Designing a minibinder for a Vibrio WGR domain-containing protein

The most distinctive residue at this site is the methionine at the very start of the target, a WGR domain-containing protein from Vibrio. The 75-residue starting binder pairs its fourth strand with that methionine's backbone and gathers hydrophobic side chains around it, while its two helices meet a target helix bearing aromatic and acidic residues.

Target sequence: MIIAYRKDTRYYALSLERDMFNWCVCKSYGGTYGRAEHRRKKPFDDFSSAFDYFESEHERRLKRGYHIIE

Starting binder: MRELLVRELTAGDFSLRAYLEEDGVRFILTSGGRQLYFSIPNSDRAEEEVLAYFADPEGAERFFIFIIRIFRSLQ

Folding the sequences together gives this model.
């Protein structure tokens, strides 16, 4: 599951996925001028922990002024 | 490709259906004739993992509520 966000010229993408070993939350962010893209993957032992983190990261983006674009 | 409906959750006019597919789980949220599609990729394609995921009613309910909130944010 992927949620994309935007704030001015910055973008942020948050995904929840299951790989062979773990539930994972992936964060991708960068800006048009920055050119640098940062990707972080955080593994979790169960779905509940991964979803808690995913939901809290989503709420943090909204609090920081991002809005969902898809 | 094979699609298998593994779960359906309903509350009011919201319906969330989960389908097991070859490369992940696809979800369809329906409300008032509108639909939201999304998926969670599953690289090992293990049906057991998907079925176990939806066997926990507490986790399934939390997920359902979150998806409803996303749907409302996009309106």
């Amino acid at each position: 599951m992927i949620i994309a966000y935007r704030k001015d010229t910055r973008y942020y993408a948050l995904s929840l996925e299951r790989d062979m070993f773990n539930w994972c939350v992936c964060k991708s962010y960068g800006g048009t001028y920055g050119r640098a893209e940062h990707r972080r993957k955080k593994p979790f032992d169960d779905f509940s922990s991964a979803f808690d983190y995913f939901e809290s990261e989503h709420e943090r983006r909204l609090k920081r002024g991002y809005h969902i674009i898809e | 490709m094979r699609e298998l409906l593994v779960r359906e959750l309903t509350a009011g006019d919201f319906s969330l259906r989960a389908y097991l597919e070859e490369d992940g789980v696809r979800f369809i949220l329906t409300s008032g004739g509108r639909q939201l599609y999304f998926s969670i990729p599953n690289s090992d394609r293990a049906e057991e993992e998907v079925l176990a995921y939806f066997a926990d009613p507490e986790g399934a309910e939390r997920f359902f509520i979150f998806i409803i909130r996303i749907f409302r944010s996009l309106q």

All structures and binding outcomes here come from computation, and none has been measured. Each trial applies several swaps to the working design, meaning the best binder so far. Swaps always refer to the binder, and target residues are labelled as such.

1. Y53S/R69M/I70F. Tyr53 in helix 1 rests against target Phe47. In helix 2, Arg69 forms salt bridges with target Glu55 and Glu59, and Ile70 contacts target Ile3 and His58. Predicted binding strength seems lower than for the starting design. The variant has no reliable placement on the target, so its contacts are unknown, but losing both an aromatic contact and a complementary charge is a plausible cause.

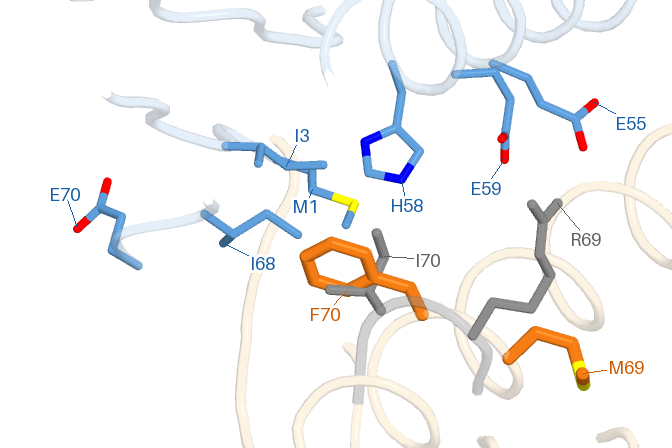
I70F and R69M near target Ile3, Glu55, His58 and Glu59, with old side chains gray, new ones orange and target residues blue. Throughout, dashed lines are the polar contacts of just the one model drawn; the discussion ignores those that don't recur across predictions.

2. R62S/L74F. Both positions are in helix 2, where Arg62 lies against target Phe51 and pairs with target Asp52, and Leu74 meets target Ile68. This variant is modelled as a worse binder than the working design. Its binding geometry is uncertain, though serine would offer neither arginine's reach nor its charge.

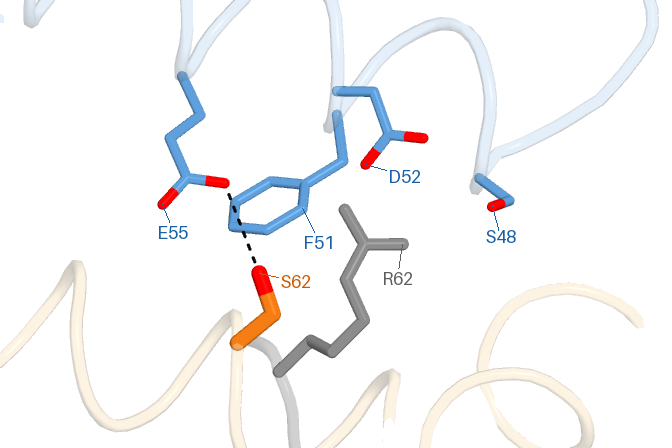
R62S beside target Phe51, Asp52 and Glu55.

3. S39I/I67Y/S73I. Ser39 in strand 4 shares a backbone hydrogen bond with target Met1. From helix 2, Ile67 touches that same methionine and Ser73 grazes target Ile68. The computed effect on binding is detrimental. No dependable complex emerges; one guess is that tyrosine crowds the space around the methionine.

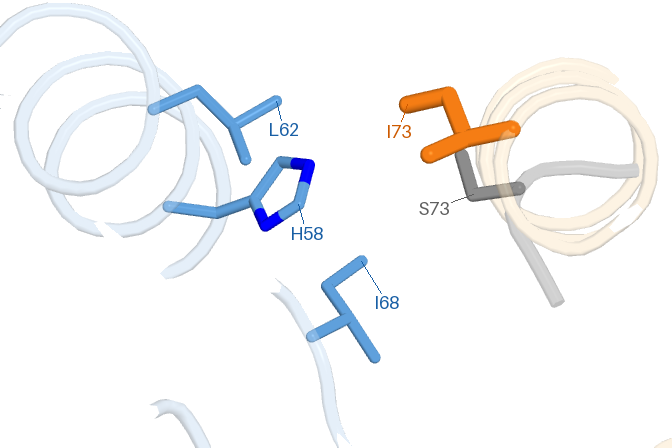
S73I near target His58, Leu62 and Ile68.

4. S39N/F66T. Ser39 makes the backbone pairing with target Met1, and Phe66 in helix 2 nestles among target Ile3, Phe51, Phe54, Glu55 and His58. Checked in silico, this looks like a downgrade. The new contacts cannot be assigned, but a small, polar threonine probably leaves much of that largely aromatic pocket empty.

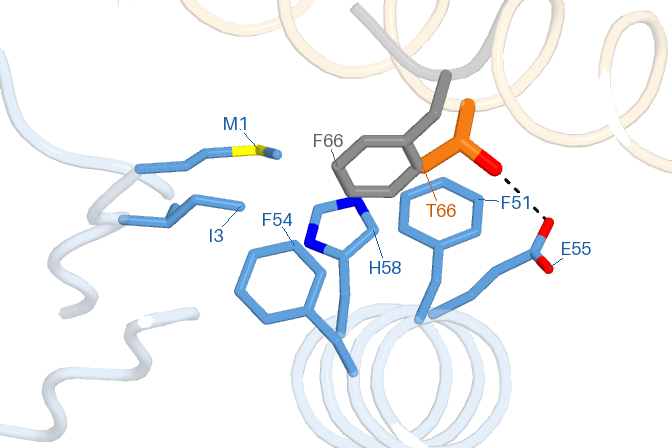
F66T among target Ile3, Phe51, Phe54, Glu55 and His58.

5. F38R/A46V. Phe38 in strand 4 leans on target Met1, while Ala46, in the loop before helix 1, has no lasting target contact. With the working design as the baseline, the pair greatly raises predicted affinity, and both swaps are carried forward. Arg38 keeps the methionine contact and adds a hydrogen bond to the backbone of target Ile2, and Val46 reaches target Arg18 and Trp23. Binder Glu49, Val50 and Ser73 also settle against target Trp23, Phe47 and Ile68 respectively, although Ile40 leaves target Leu16. The extra hydrogen bond and wider nonpolar coverage could each contribute.

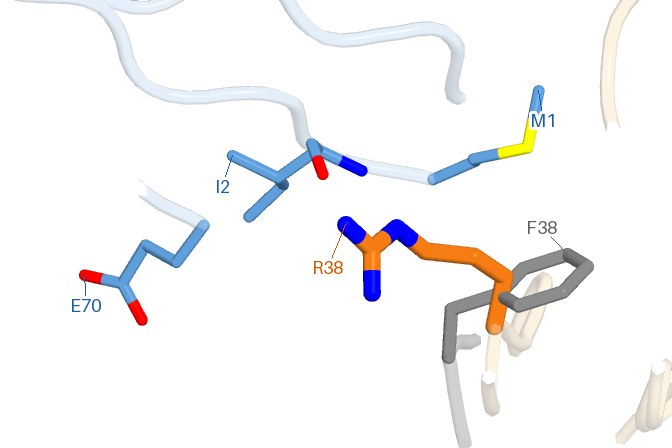
F38R beside target Met1, Ile2 and Glu70.

6. A55S/R62K/I65S. Arg62 now contacts target Phe51 and bridges to target Asp52 and Glu55. Ala55 in helix 1 and Ile65 in helix 2 have no regular target partners. This binder is predicted to be a much weaker hit than the working design, and how it would sit is unclear. Since lysine retains the charge, the serines may be responsible, perhaps by destabilizing the helices.

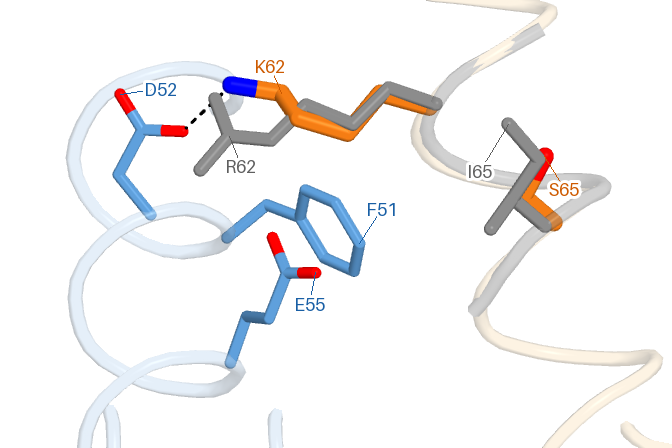
R62K and I65S with target Phe51, Asp52 and Glu55.

7. R38E/V50I. Arg38 engages target Met1 and the target Ile2 backbone, and Val50 in helix 1 touches target Trp23 and Phe47. Modelled binding strength seems far lower than for the working design. There is no trustworthy structure to inspect, but the charge reversal is suspect: a glutamate side chain cannot donate arginine's hydrogen bond, and the site is already acidic.

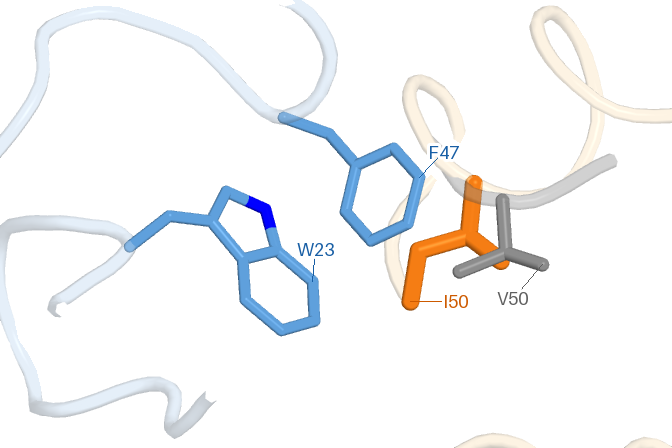
V50I next to target Trp23 and Phe47.

8. F63P/F66L. Phe63 in helix 2 spans target Met1 and Phe51, and Phe66 fills the neighbouring pocket. The variant is expected to be a much worse binder than the working design. Its placement is unresolved. Proline probably disrupts the helix just as both aromatic rings are removed, so this says little about leucine alone.

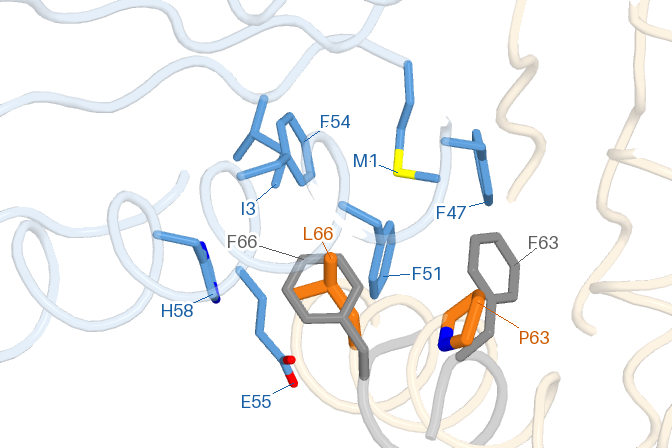
F63P and F66L near target Met1, Ile3, Phe51 and Phe54.

9. E49D/R62M/F63Y. Glu49 in helix 1 pairs with target Arg18 and lies against target Trp23, to which it also hydrogen-bonds. Arg62 bridges to target Asp52 and Glu55, and Phe63 contacts target Met1 and Phe51. The predicted effect on binding is strongly detrimental, and no convincing complex results. A shorter acid, a missing positive charge and a hydroxyl in a nonpolar patch could each carry a cost.

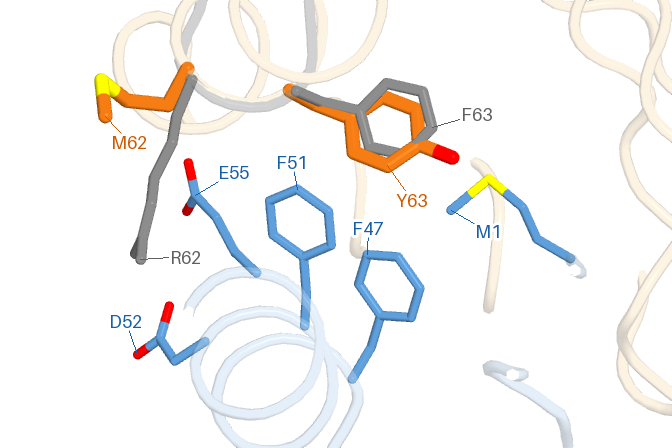
R62M and F63Y, overlaid on the earlier design's pose, with target Met1, Phe51, Asp52 and Glu55.

10. R45E/Y53T. Loop residue Arg45 sits against target Arg18 despite their like charges, and Tyr53 covers target Phe47 and Ser48. In silico, this looks like a major downgrade. The new interface is undefined, but any relief of repulsion may be outweighed by losing the tyrosine ring.

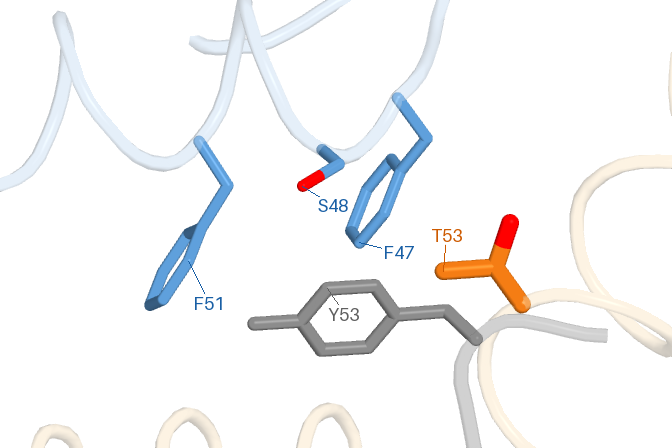
Y53T, overlaid on the earlier design's pose, near target Phe47, Ser48 and Phe51.

11. E49Y/R69Q. Glu49 works with target Arg18 and Trp23, while Arg69 pairs with target Glu59. Relative to the working design, these swaps sharply lower computed affinity. No clear binding mode remains. Tyrosine may be too bulky beside the tryptophan, and neutral glutamine cannot form a salt bridge.

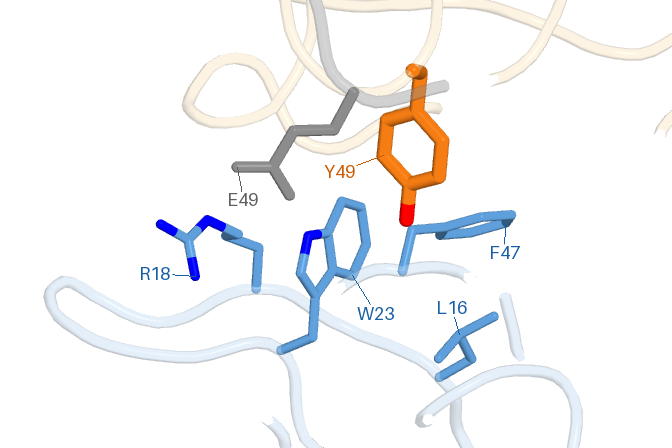
E49Y, overlaid on the earlier design's pose, beside target Arg18, Trp23 and Phe47.

12. V50I/R62K/S73G. Val50 touches target Trp23 and Phe47, Arg62 engages target Phe51, Asp52 and Glu55, and Ser73 meets target Ile68. This binder is a stronger predicted hit and becomes the working design. Ile50 and Lys62 keep their predecessors' partners, while Gly73 only brushes target Ile68 and Ile70 loses contact with it. Isoleucine may fit the aromatic patch more snugly, though the contacts do not explain the gain. Because V50I and R62K are acceptable here, the losses in trials 6 and 7 more likely come from their companion swaps.

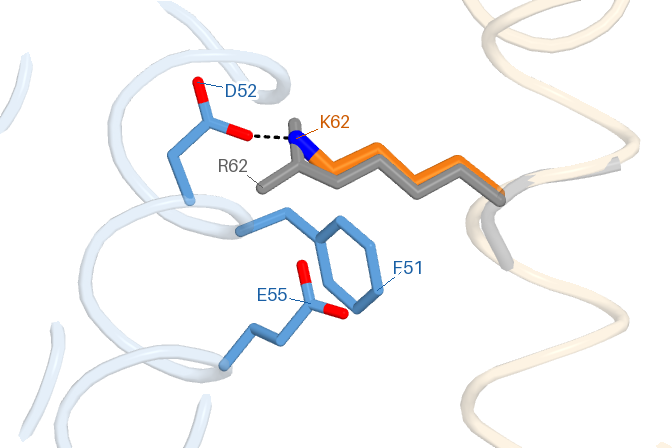
R62K with target Phe51, Asp52 and Glu55.

13. I70V/F71H. Ile70 contacts target Ile3 and His58, and its helix 2 neighbour Phe71 has no consistent target contact. Computed binding strength seems far lower than for the working design. Val70 keeps target Ile3 but loses target His58, His71 finds no steady partner, and Phe66 picks up target Met1. Either the lost contact matters, or histidine disturbs the binder's internal packing.

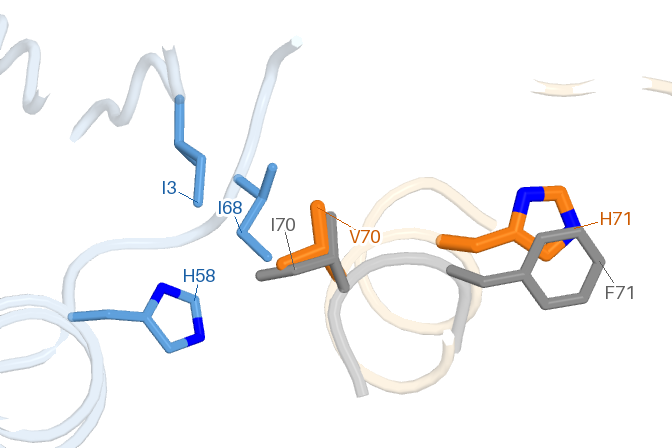
I70V and F71H with target Ile3, His58 and Ile68.

14. I40H/Y53F/F63G. Ile40 in strand 4 now touches target Trp23, Tyr53 covers target Phe47 and Ser48, and Phe63 meets target Met1, Phe47 and Phe51. The variant is modelled as a much worse binder, with no settled position on the target. Glycine likely opens a cavity and loosens helix 2, while histidine brings polarity into a hydrophobic region. Any role of the tyrosine hydroxyl is masked.

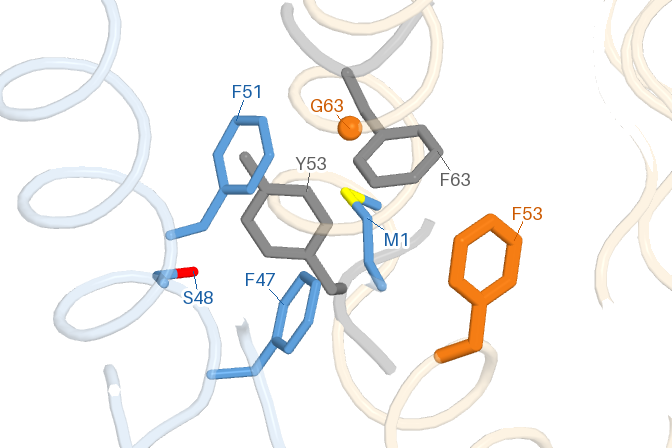
F63G and Y53F near target Met1, Phe47, Ser48 and Phe51.

15. Y53T/K62H. Tyr53 lies over target Phe47 and Ser48, and Lys62 runs past target Phe51 to target Asp52 and Glu55. The expected effect on binding is heavily detrimental. The contacts cannot be read reliably, but threonine presumably covers less surface, and histidine, shorter and mostly uncharged, should pair poorly with the acids.

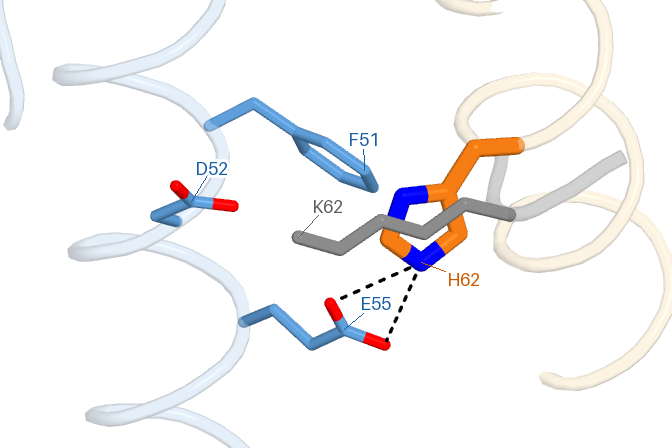
K62H beside target Phe51, Asp52 and Glu55.

16. A18V/I70V. Binder Ala18 in strand 2 makes no sustained target contact, and Ile70 touches target Ile3 and His58. Checked in silico, this looks like a wash, so neither swap is kept. Val70 again loses target His58, and Ile40 trades target Trp23 for target Met1, Leu16 and Glu17. The salt bridges from Glu49 to target Arg18 and from Lys62 to target Glu55 also disappear. Unless Val18 compensates, valine is tolerated at position 70, which points to F71H as the problem in trial 13.

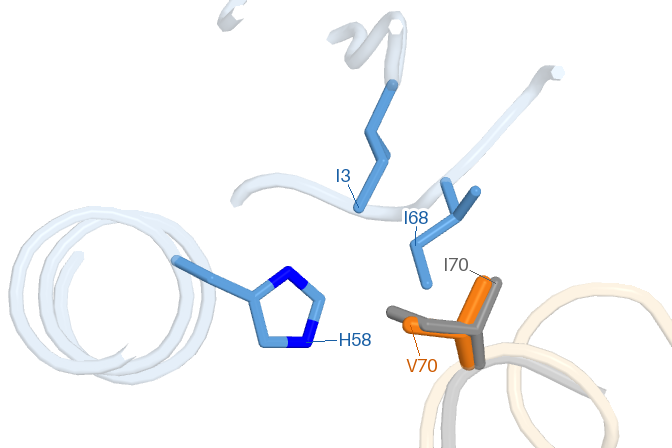
I70V near target Ile3, His58 and Ile68.

17. I40V/V46Q/Y53I. Ile40 contacts target Trp23, Val46 contacts target Arg18 and Trp23, and Tyr53 covers target Phe47 and Ser48. Against the working design, the combination greatly lowers predicted affinity. The bound arrangement is uncertain, but smaller or more polar side chains probably thin the cover over the target's aromatic rings.

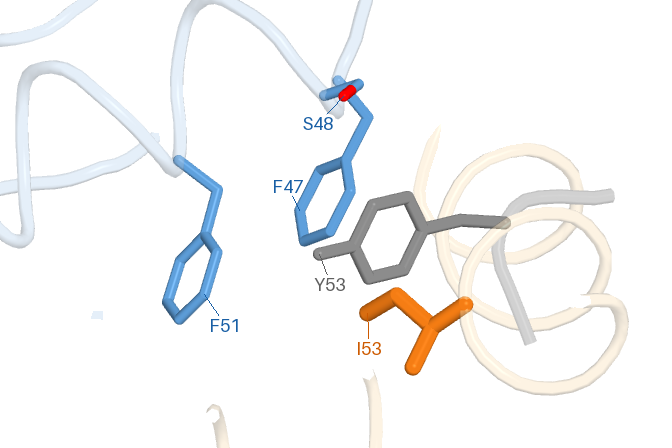
Y53I, overlaid on the earlier design's pose, with target Phe47, Ser48 and Phe51.

18. L9K/N42A. Neither Leu9 in strand 1 nor Asn42 in the loop after strand 4 holds a steady target contact in the working design. The binder is computed to be a stronger hit, and both swaps are kept. Lys9 still has no regular partner, and Ala42 just skims target Arg18. Nearby, Ile40 gains target Met1 and Leu16 and Pro41 gains target Glu17, while Glu49 loses its salt bridge to target Arg18. The benefit may be indirect, through better seating of strand 4.

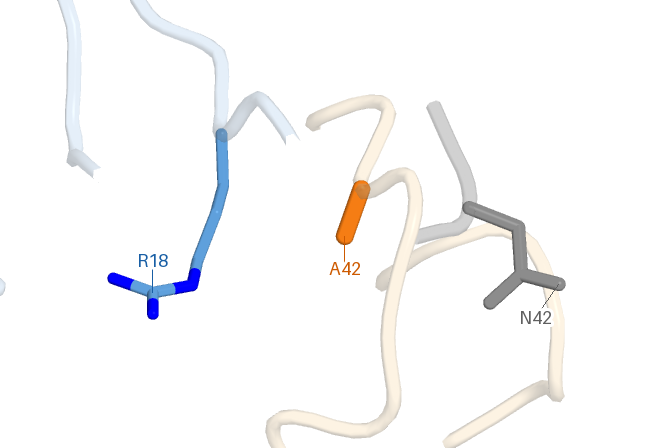
N42A next to target Arg18.

19. P41R/E49R/R69Q. Pro41 in strand 4 touches target Glu17 and shares a backbone hydrogen bond with target Arg18. Glu49 rests against target Trp23 and Phe47, hydrogen-bonding to the former and to the latter's backbone, and Arg69 pairs with target Glu59. Predicted binding strength seems far lower than for the working design, with no credible docked structure. The new arginines may repel target Arg18, while glutamine gives up a salt bridge.

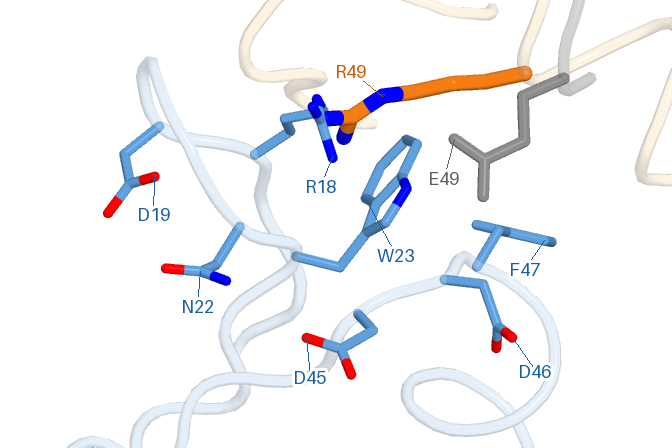
E49R, overlaid on the earlier design's pose, near target Arg18, Trp23 and Phe47.

The best design overall comes from trial 18. It carries L9K/F38R/N42A/A46V/V50I/R62K/S73G, has a confidently modelled interface, and is predicted to bind far better than the start.

Final binder: MRELLVREKTAGDFSLRAYLEEDGVRFILTSGGRQLYRSIPASDRVEEEILAYFADPEGAEKFFIFIIRIFRGLQ

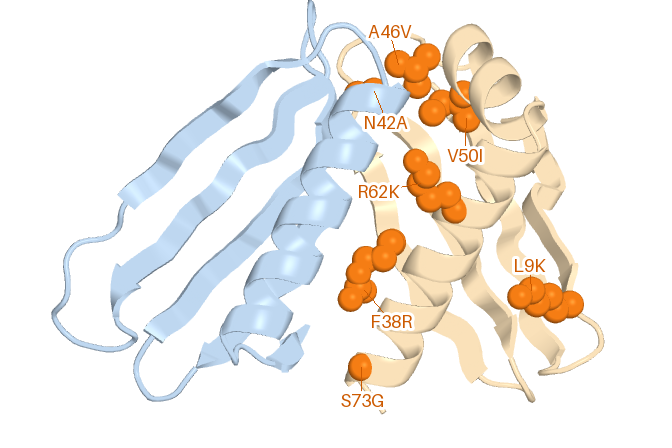
The whole final complex, with the target pale blue, the binder pale orange and side chains that differ from the start as orange spheres.

For this target, the predictions favor a hydrophobic centre on intact helices. Binder Phe63 and Ile67 enclose target Met1, Phe66 fills the pocket by target Phe51 and Phe54, and aliphatic residues at positions 70 and 74 meet target Ile3 and Ile68. Binder Ile40, Val46, Ile50 and the ring of Tyr53 together cover target Trp23 and Phe47.

Around that centre, they favor backbone pairing from binder positions 39, 41 and 43 to target Met1 and Arg18, along with arginine at 38. Long, positive side chains suit the acidic target helix: lysine or arginine at 62 for target Asp52, and arginine at 69 for target Glu59. Binder Glu49 seems to matter more for its hydrogen bonds and fit than for its salt bridge, and in the final model it is binder Asp44 that pairs with target Arg18.

The predictions disfavor variants that shrink the interface aromatics, neutralize position 62 or 69, reverse the charge at 38 or 49, or make helix residues such as Ile65 and Phe71 polar. Every trial combines swaps, so each of these single-position preferences remains an inference.